Fitting a helical minibinder to a mixed polar and nonpolar surface

Leucine side chains, exposed backbone and charged groups lie close together at this site on a polysaccharide biosynthesis domain-containing protein from Neoptera. Covering nonpolar surface is generally favorable, but a polar group that loses its surrounding water needs a new partner, and a binder has to handle both at once. All structures and changes in binding described here come from prediction, not measurement.

The target sequence is: MKILCSVDPKHLKLTPHDDLIYKSFREVFPNLSIAKLNEDEMKSPEGKNKWRPFCEQFKDIIEDYSMGTLLRADCTDEYSEQNSILATRIQFYAIELARNREGLNDLIRQKFKPKKLTKNS

The starting design, an 84-residue minibinder, is: ETARARSWRRLRELLALLRELRRDYGNMTPERRRRFERFRREFRRRQRGVRTPREYMELAARALARYGLLDPERVAEYLAATSQ

Predicted starting complex, target first:
């Protein structure tokens, strides 16, 4: 992933279905604060009841939609043990798309550098 | 360099590898694609018991190495970074 000099986060594509994901996300979660996520709230019974039908919408649309991945809790910082939430792939897409489109990832973009893991190093 | 900085560098590297593998799927050799598919199936199955980012990272590193997608020497680096 190369973000240093070429891509405005607001226009970064994550999937072929980004518009559908983002529109659906903000219909279900119109006021959810996404700059800094509350993991306890997301994983509460109430949170899971809202997230489940949203995520199930993408069962046949997003490959491995429910596979686990890590999502940054605070969008102004990089991944770390303390700044990571275990989430599903579709949750990751929904929140990162919203962060990108709503300007919340602008600062971190300038700090991020691509890392290649193609060899034995 | 602090223990926190080492920890998140290793986590970022692992996440980048997972994304790279998914991105490169269409261009993999048949042998590498077969190994990746077996990794995906095991990783999906075992994730049901994962509760923390540390457990996620440990599972991913071990499974990637098991299917020849991560150098076994790198597994020790990731496990050391997640231990206290």
């Amino acid at each position: 992933m190369k973000i240093l000099c070429s891509v405005d986060p607001k226009h970064l594509k994550l999937t072929p279905h980004d518009d559908l994901i983002y529109k659906s996300f903000r219909e279900v979660f119109p006021n959810l604060s996404i700059a800094k996520l509350n993991e306890d709230e997301m994983k509460s019974p109430e949170g899971k009841n809202k997230w489940r039908p949203f995520c199930e919408q993408f069962k046949d649309i997003i490959e491995d939609y429910s596979m686990g991945t890590l999502l940054r809790a605070d969008c102004t910082d990089e991944y770390s043990e303390q700044n990571s939430i275990l989430a599903t792939r579709i949750q990751f897409y929904a929140i990162e798309l919203a962060r990108n489109r709503e300007g919340l990832n602008d600062l971190i973009r300038q700090k991020f550098k691509p890392k290649k893991l193609t060899k034995n190093s | 360099e602090t223990a926190r900085a080492r920890s998140w560098r290793r986590l970022r590297e692992l996440l980048a590898l997972l994304r790279e593998l998914r991105r490169d799927y269409g261009n993999m050799t048949p042998e590498r694609r077969r190994r990746f598919e077996r990794f995906r199936r095991e990783f999906r199955r075992r994730q049901r018991g994962v509760r923390t980012p540390r457990e996620y990272m440990e599972l991913a590193a071990r499974a990637l190495a098991r299917y020849g997608l991560l150098d076994p020497e790198r597994v020790a680096e990731y496990l050391a970074a997640t231990s206290q």

Each candidate is made from, and compared with, the best design so far, called the parent sequence. Mutations are always in the binder, and target residues are identified as such.

What happens with Arg44Glu and Gln47Ile, both in helix 2? The pair is predicted to destabilize the complex greatly. In the parent sequence, Arg44 forms a salt bridge with target Asp64 and rests against target Met67, while Gln47 hydrogen-bonds to the backbone of target Gly68. Glutamate reverses the charge and isoleucine's side chain cannot hydrogen-bond, so either could be costly, but the candidate cannot be placed reliably on the target.

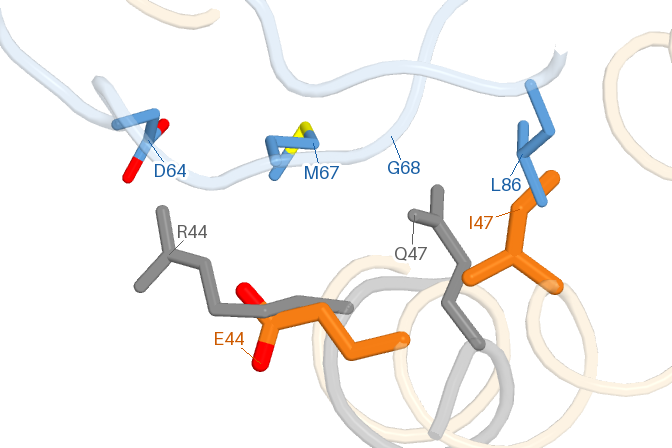
Arg44Glu and Gln47Ile, with old side chains in gray, new ones in orange, and target Asp64, Met67, Gly68 and Leu86 in blue. Dashes in these pictures mark polar contacts in a single prediction; only those that persist from model to model count as bonds in the text.

How do Phe36Arg and Arg48Trp fare in the same helix? They are predicted to destabilize the complex. Neither original residue has a steady target contact, nor does Arg36. Trp48 reaches target Arg52, Cys55 and Thr88, but the binder adopts a different pose, so these contacts are not simply added to the existing interface.

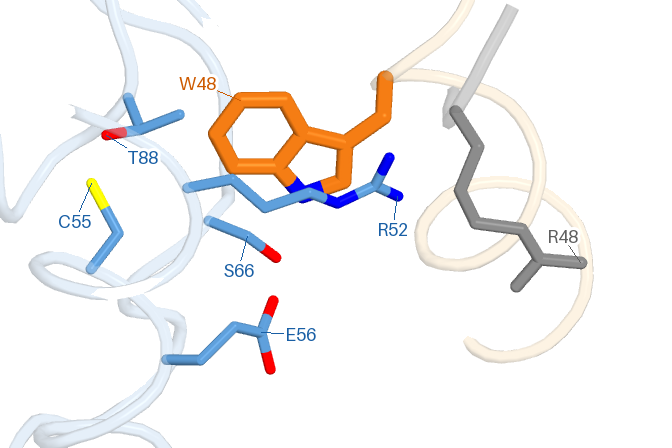
Arg48Trp near target Arg52, Cys55 and Thr88, with the old binder laid onto the new pose.

What about Arg4Lys in helix 1 with Arg40Ala in helix 2? This candidate is predicted to destabilize the complex. Arg4 only grazes target Gln82, whereas Lys4 forms a salt bridge with target Asp77. Alanine, however, gives up the salt bridges from Arg40 to target Glu63 and Asp64. Leaving that acidic loop may cost more than the new pairing returns.

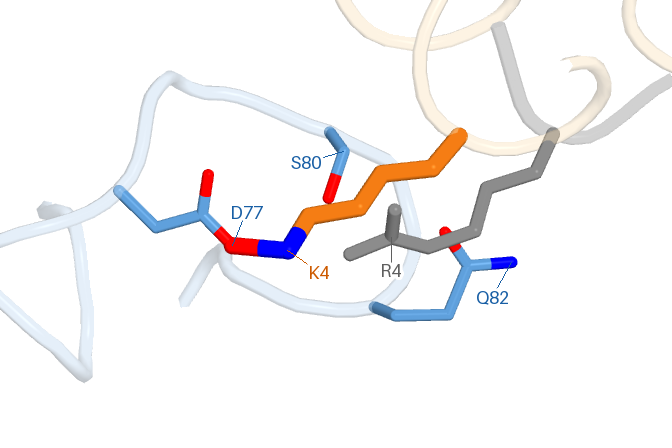
Arg4Lys with target Asp77, Ser80 and Gln82.

What follows from Tyr56Lys in helix 3 and Asp71Ser in a loop? Together they are predicted to destabilize the complex severely. Tyr56 hydrogen-bonds to the backbone of target Gly68 and lies against that residue and target Thr69, Leu70 and Leu86, while Asp71 just brushes target Asn120. Replacing a ring with a charge beside leucines is a plausible cause, though no dependable pose is available to confirm it.

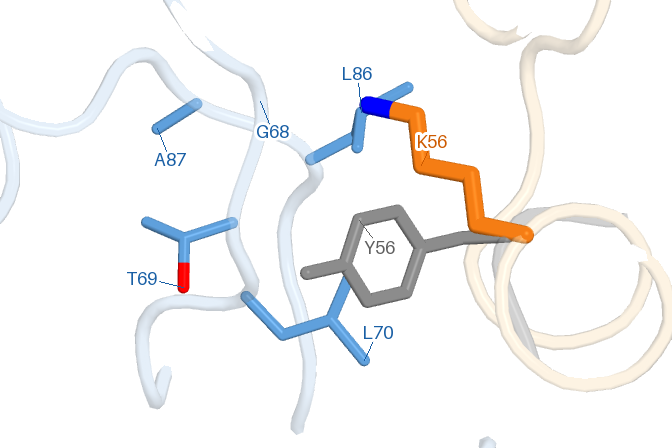
Tyr56Lys laid onto the earlier pose, beside target Gly68, Thr69, Leu70 and Leu86.

How does Arg12Met in helix 1 combine with Arg44Glu? The combination is predicted to destabilize the complex. It removes the positive charges that pair Arg12 with target Glu78 and Arg44 with target Asp64. The new contacts are uncertain, but a poorer electrostatic match to these acids is a reasonable inference.

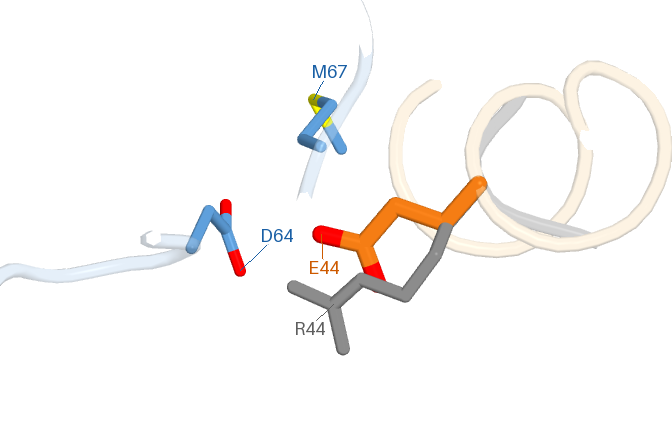
Arg44Glu laid onto the earlier pose, near target Asp64 and Met67.

What do Glu20Leu in helix 1 and Arg40Trp do? They are predicted to leave stability about the same, and the parent sequence is kept. Position 20 loses a marginal contact with target Leu117. Trp40 trades arginine's salt bridges for a hydrogen bond to target Asp64 and contact with target Met67. The binder shifts, and its Arg22 takes up salt bridges with target Glu63 and Asp64, which may compensate.

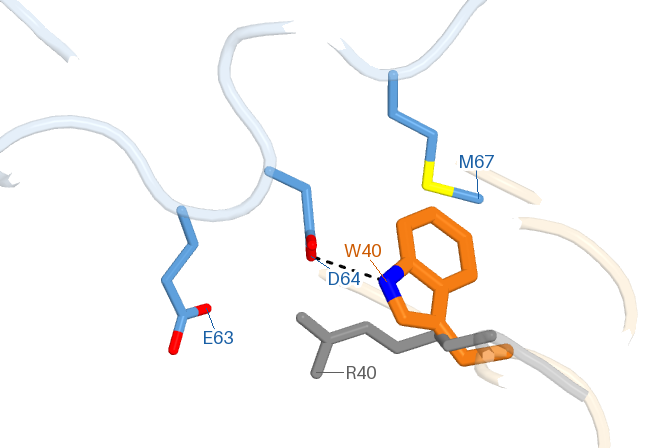
Arg40Trp with target Glu63, Asp64 and Met67.

What if Arg44Glu comes with Gln47Ala? These mutations are predicted to destabilize the complex. In a shifted pose, Glu44 hydrogen-bonds to target Ser66 but sits near the like charge of target Asp64. Ala47 loses glutamine's bond to the target backbone, and binder Arg12 parts from target Glu78. A new salt bridge from binder Arg22 to target Asp64 apparently does not cover the losses.

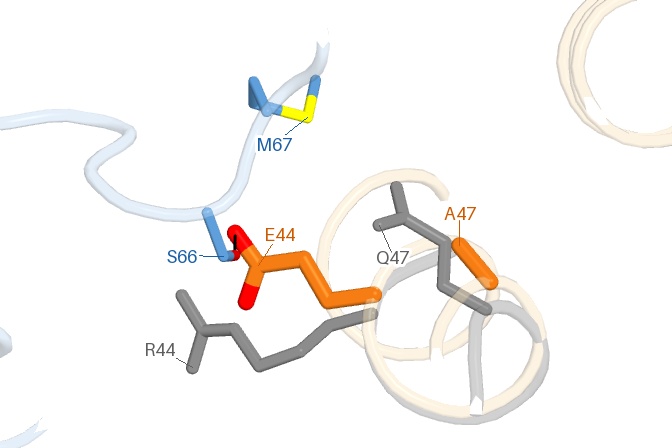
Arg44Glu and Gln47Ala near target Ser66 and Met67, with the old binder laid onto the new pose.

Where do Leu15Tyr in helix 1 and Tyr56Met lead? They are predicted to destabilize the complex greatly. Leu15 normally touches target Leu70 and Tyr79, and Tyr56 also meets that leucine. One mutation adds bulk and a hydroxyl, while the other removes a ring and its hydroxyl. Both may disturb the same patch, although the binder's placement is unresolved.

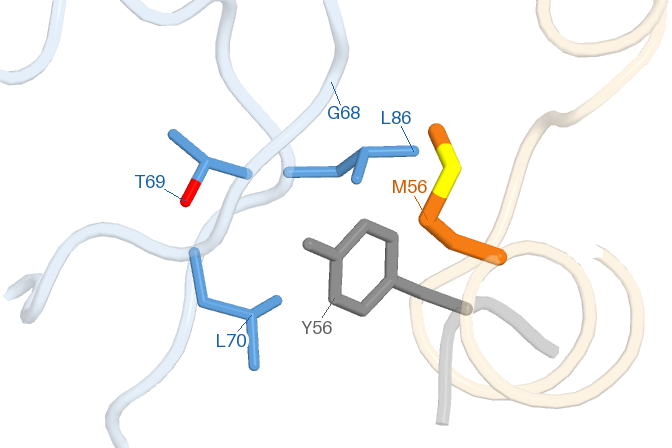
Tyr56Met with target Gly68, Thr69, Leu70 and Leu86.

What is the effect of Leu15Phe with Arg74Gln in helix 4? This pair is predicted to destabilize the complex sharply. Arg74 has no steady target contact, so suspicion falls on fitting a larger side chain against target Leu70 and Tyr79 in this sequence. With no trustworthy pose and no separate test of either mutation, that remains a guess.

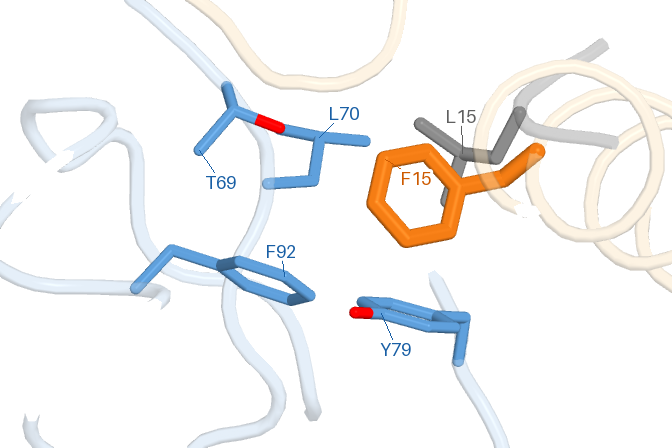
Leu15Phe with target Thr69, Leu70, Tyr79 and Phe92.

How does Arg4Lys fare alongside Arg40Gln? The candidate is predicted to destabilize the complex. Neither new residue holds a target contact, and as the binder shifts, its Arg44 leaves target Met67. Glutamine, like alanine, loses touch with the acidic loop, whereas tryptophan keeps a link. That suggests contact here matters, though Arg4Lys accompanies both unfavorable results.

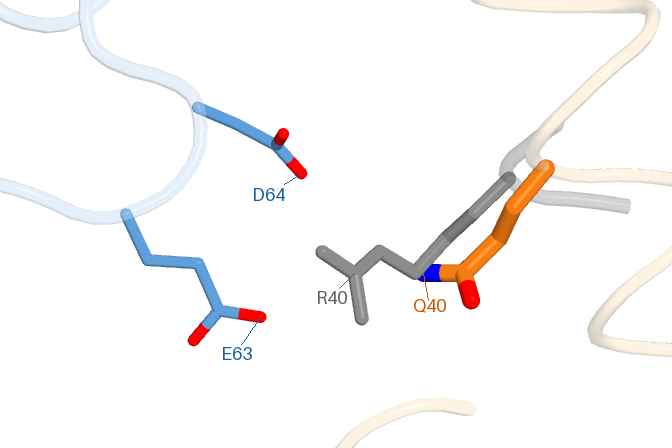
Arg40Gln with target Glu63 and Asp64.

What comes of Val50Ser in a loop and Arg54Tyr in helix 3? They are predicted to destabilize the complex by a wide margin. Val50 offers nonpolar surface to target Leu86, and Arg54 forms a salt bridge with target Glu81. Small, polar serine and uncharged tyrosine seem ill suited to those roles, but the modelled arrangement is too uncertain to show what they do.

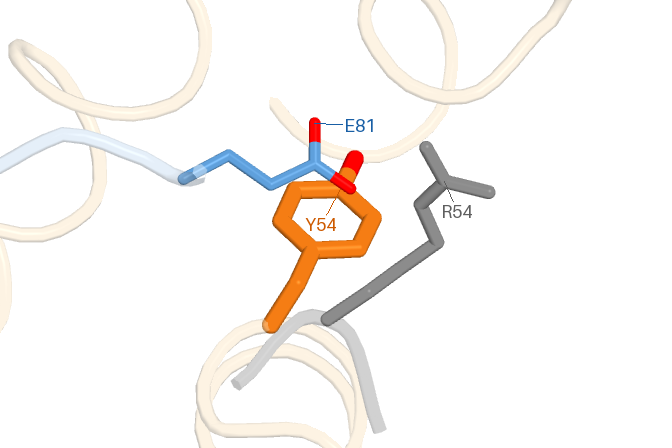
Arg54Tyr laid onto the earlier pose, beside target Glu81.

What happens with Leu15Met and Arg40Lys? The pair is predicted to stabilize the complex, and both mutations enter the parent sequence. Flexible, nonpolar Met15 keeps leucine's contacts with target Leu70 and Tyr79. Lys40 retains the salt bridge to target Glu63 but not the one to target Asp64, and binder Glu37 comes near the like charge of target Glu63. These contacts do not explain the gain.

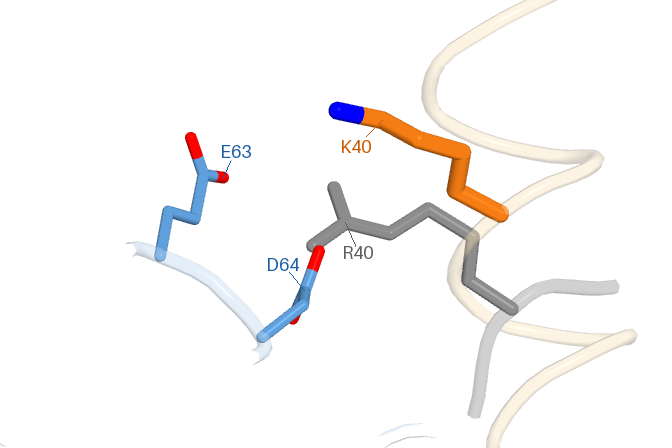
Arg40Lys with target Glu63 and Asp64.

How does this parent sequence respond to Met15Phe and Arg48Trp? They are predicted to destabilize the complex greatly. Phe15 leaves target Tyr79 and lies across target Gly68, Thr69 and Leu70. Trp48 meets target Arg52 and Cys55 and hydrogen-bonds to target Glu56. The binder shifts, separating its Leu11 from target Tyr79 and its Arg12 from target Glu78. Accommodating both rings may be costly in this sequence, but the contacts leave the size of the loss unexplained.

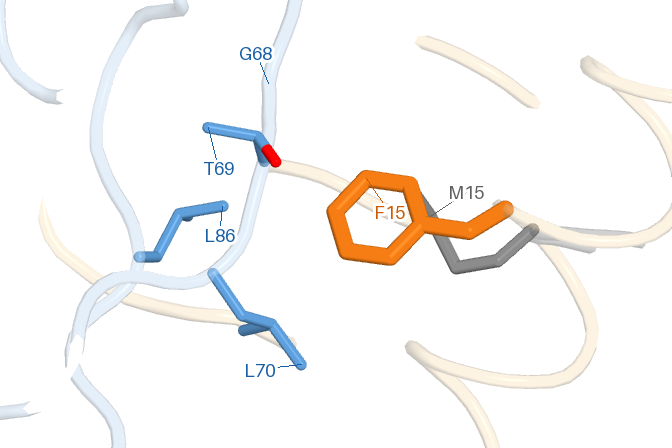
Met15Phe near target Gly68, Thr69, Leu70 and Leu86, with the old binder laid onto the new pose.

What if Arg48Trp is paired with Arg44Glu? This candidate is predicted to destabilize the complex. Trp48 settles against target Trp51, Arg52, Cys55 and Thr88, with a backbone hydrogen bond to target Lys48. Glu44 touches target Tyr65 but forfeits the salt bridge to target Asp64, and in the shifted pose binder Leu11 and Arg12 lose contacts. Those losses may outweigh whatever the tryptophan offers.

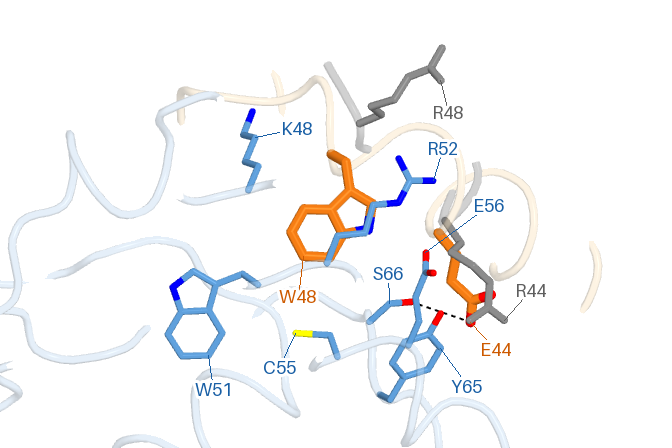
Arg48Trp and Arg44Glu near target Lys48, Trp51, Arg52, Cys55 and Tyr65, with the old binder laid onto the new pose.

And Arg44Glu with Thr82Ala in helix 4? These are predicted to destabilize the complex severely. Position 82 has no steady target contact before or after. Glu44 exchanges the salt bridge with target Asp64 for a hydrogen bond to target Ser66, and the pose shifts. Every candidate carrying Glu44 falls behind its parent sequence, which suggests that negative charge suits this acidic neighborhood poorly.

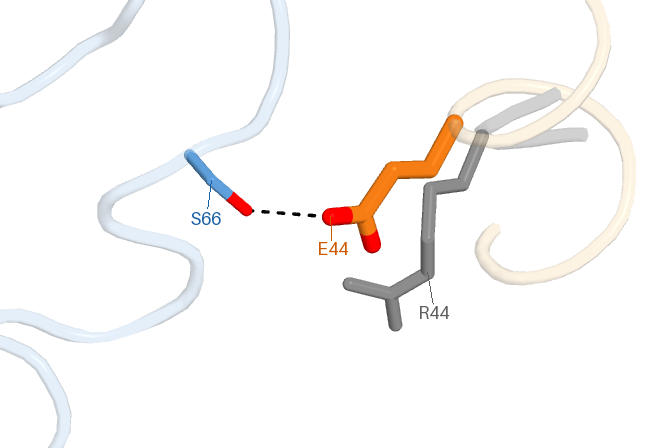
Arg44Glu near target Ser66, with the old binder laid onto the new pose.

What do Trp8Phe and Met15Pro do in helix 1? They are predicted to destabilize the complex. Phe8 touches target Tyr79 and Glu81 as well as target Ser80, the partner of Trp8. Pro15 keeps target Leu70 but loses target Tyr79. Proline lacks the backbone hydrogen that a helix uses for bonding, so it may distort helix 1, whose Leu11 and Arg12 also lose contacts.

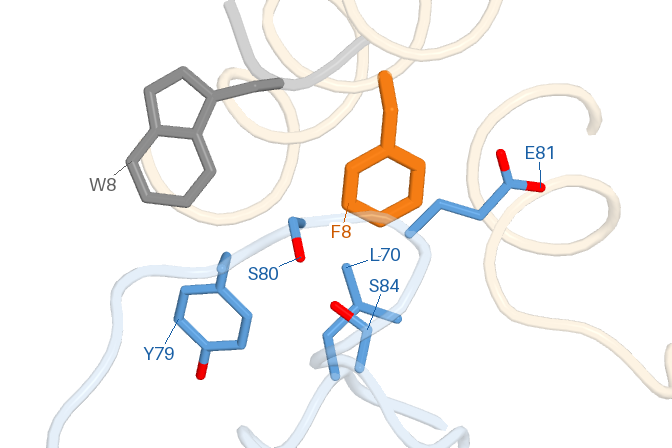
Trp8Phe near target Tyr79, Ser80 and Glu81, with the old binder laid onto the new pose.

How does Met15Phe combine with Arg51Asp in the loop after helix 2? The combination is predicted to stabilize the complex greatly, and it becomes the parent sequence. Arg51 only skims target Leu86, whereas Asp51 lies against target Lys43 and forms a salt bridge with target Lys48. In a shifted pose, Phe15 covers target Gly68, Thr69, Leu70 and Leu86, and binder Trp8 gains target Leu70 and Ser84. Since Phe15 also appears in large predicted losses, its value seems to depend on context. The new salt bridge may favor a pose in which the ring fits, though neither mutation is tested alone.

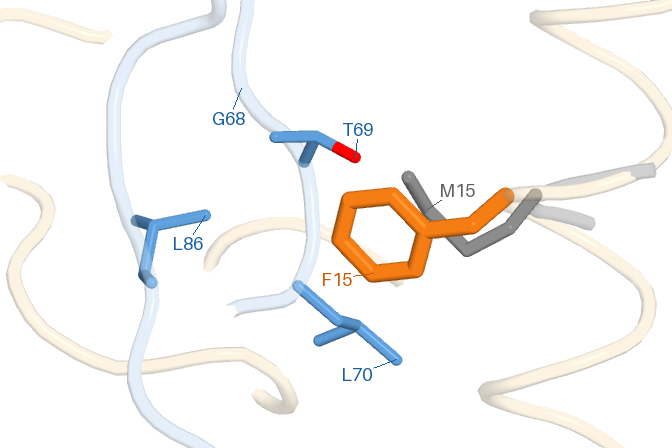
Met15Phe beside target Gly68, Thr69, Leu70 and Leu86, with the old binder laid onto the new pose.

What about Ser7Val in helix 1 with Gln47Ile? They are predicted to destabilize the complex sharply. Neither residue at position 7 has a steady target contact. Gln47 now hydrogen-bonds to the backbone of target Ser66, while isoleucine makes only glancing contact with target Ser66 and Met67. Binder Trp8 also exchanges packing against target Leu70 and Ser84 for hydrogen bonds. Loss of glutamine's backbone bond is a likely contributor, consistent with the earlier replacements at position 47.

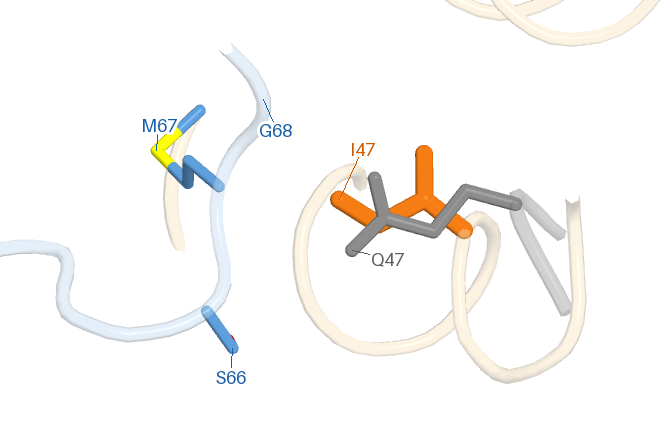
Gln47Ile with target Ser66, Met67 and Gly68.

What follows from Phe43Met and Arg48Trp in helix 2? The pair is predicted to stabilize the complex, and both are kept. Met43 gives up phenylalanine's contact with target Met67. Where Arg48 has no steady partner, Trp48 lies against target Lys48, Trp51, Arg52, Cys55 and Thr88 and makes a backbone hydrogen bond to that lysine. A broad indole ring can suit both aromatic neighbors and the nonpolar stems of basic side chains. Earlier candidates with Trp48 lose ground despite similar contacts, so any benefit may depend on Met43 or on the inherited combination of Phe15 and Asp51.

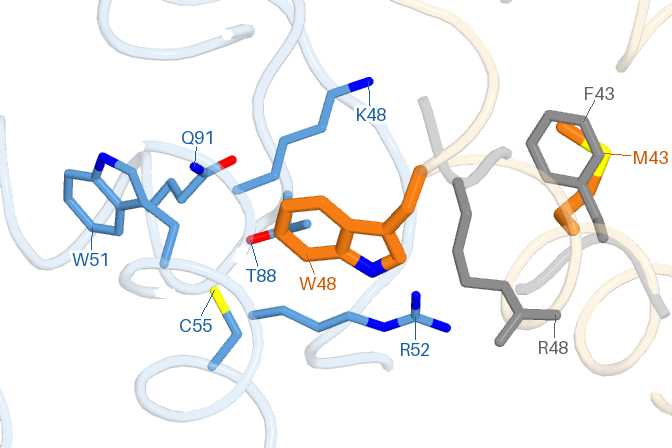
Arg48Trp and Phe43Met with target Lys48, Trp51, Arg52, Cys55 and Thr88, with the old binder laid onto the new pose.

This candidate is the best overall and is predicted to form a far more stable complex than the starting design, with a confidently modelled interface. Relative to the start it carries Leu15Phe, Arg40Lys, Phe43Met, Arg48Trp and Arg51Asp.

Its sequence is: ETARARSWRRLRELFALLRELRRDYGNMTPERRRRFERFKREMRRRQWGVDTPREYMELAARALARYGLLDPERVAEYLAATSQ

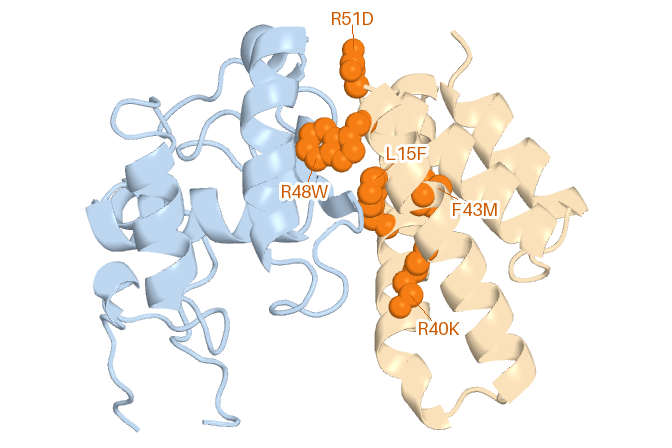
The whole final complex, with the target in pale blue, the binder in pale orange and side chains that differ from the start as orange spheres.

What, then, does this target want from a binder? The predictions favor aromatic and nonpolar cover over the target strands bearing Leu70 and Leu86, supplied by binder Trp8, Phe15, Pro53 and Tyr56. They also favor side chains that hydrogen-bond to exposed backbone, as Tyr56 does at target Gly68 and Gln47 at target Ser66. Around these, the favored design matches charges, with Arg22 and Lys40 facing target Asp64, Arg54 facing target Glu81, and Asp51 facing target Lys48. Binder Trp48 extends the interface onto the target helix bearing Trp51 and Cys55.

The predictions disfavor candidates with glutamate at binder position 44, alanine or glutamine at 40, nonpolar residues at 47, proline at 15, or replacements for Tyr56, as well as the joint loss of Val50 and Arg54. All of these lessons come from paired mutations, and the rings at 15 and 48 are favored only in designs that also carry Asp51, so added bulk is best judged together with the pose and the charges around it.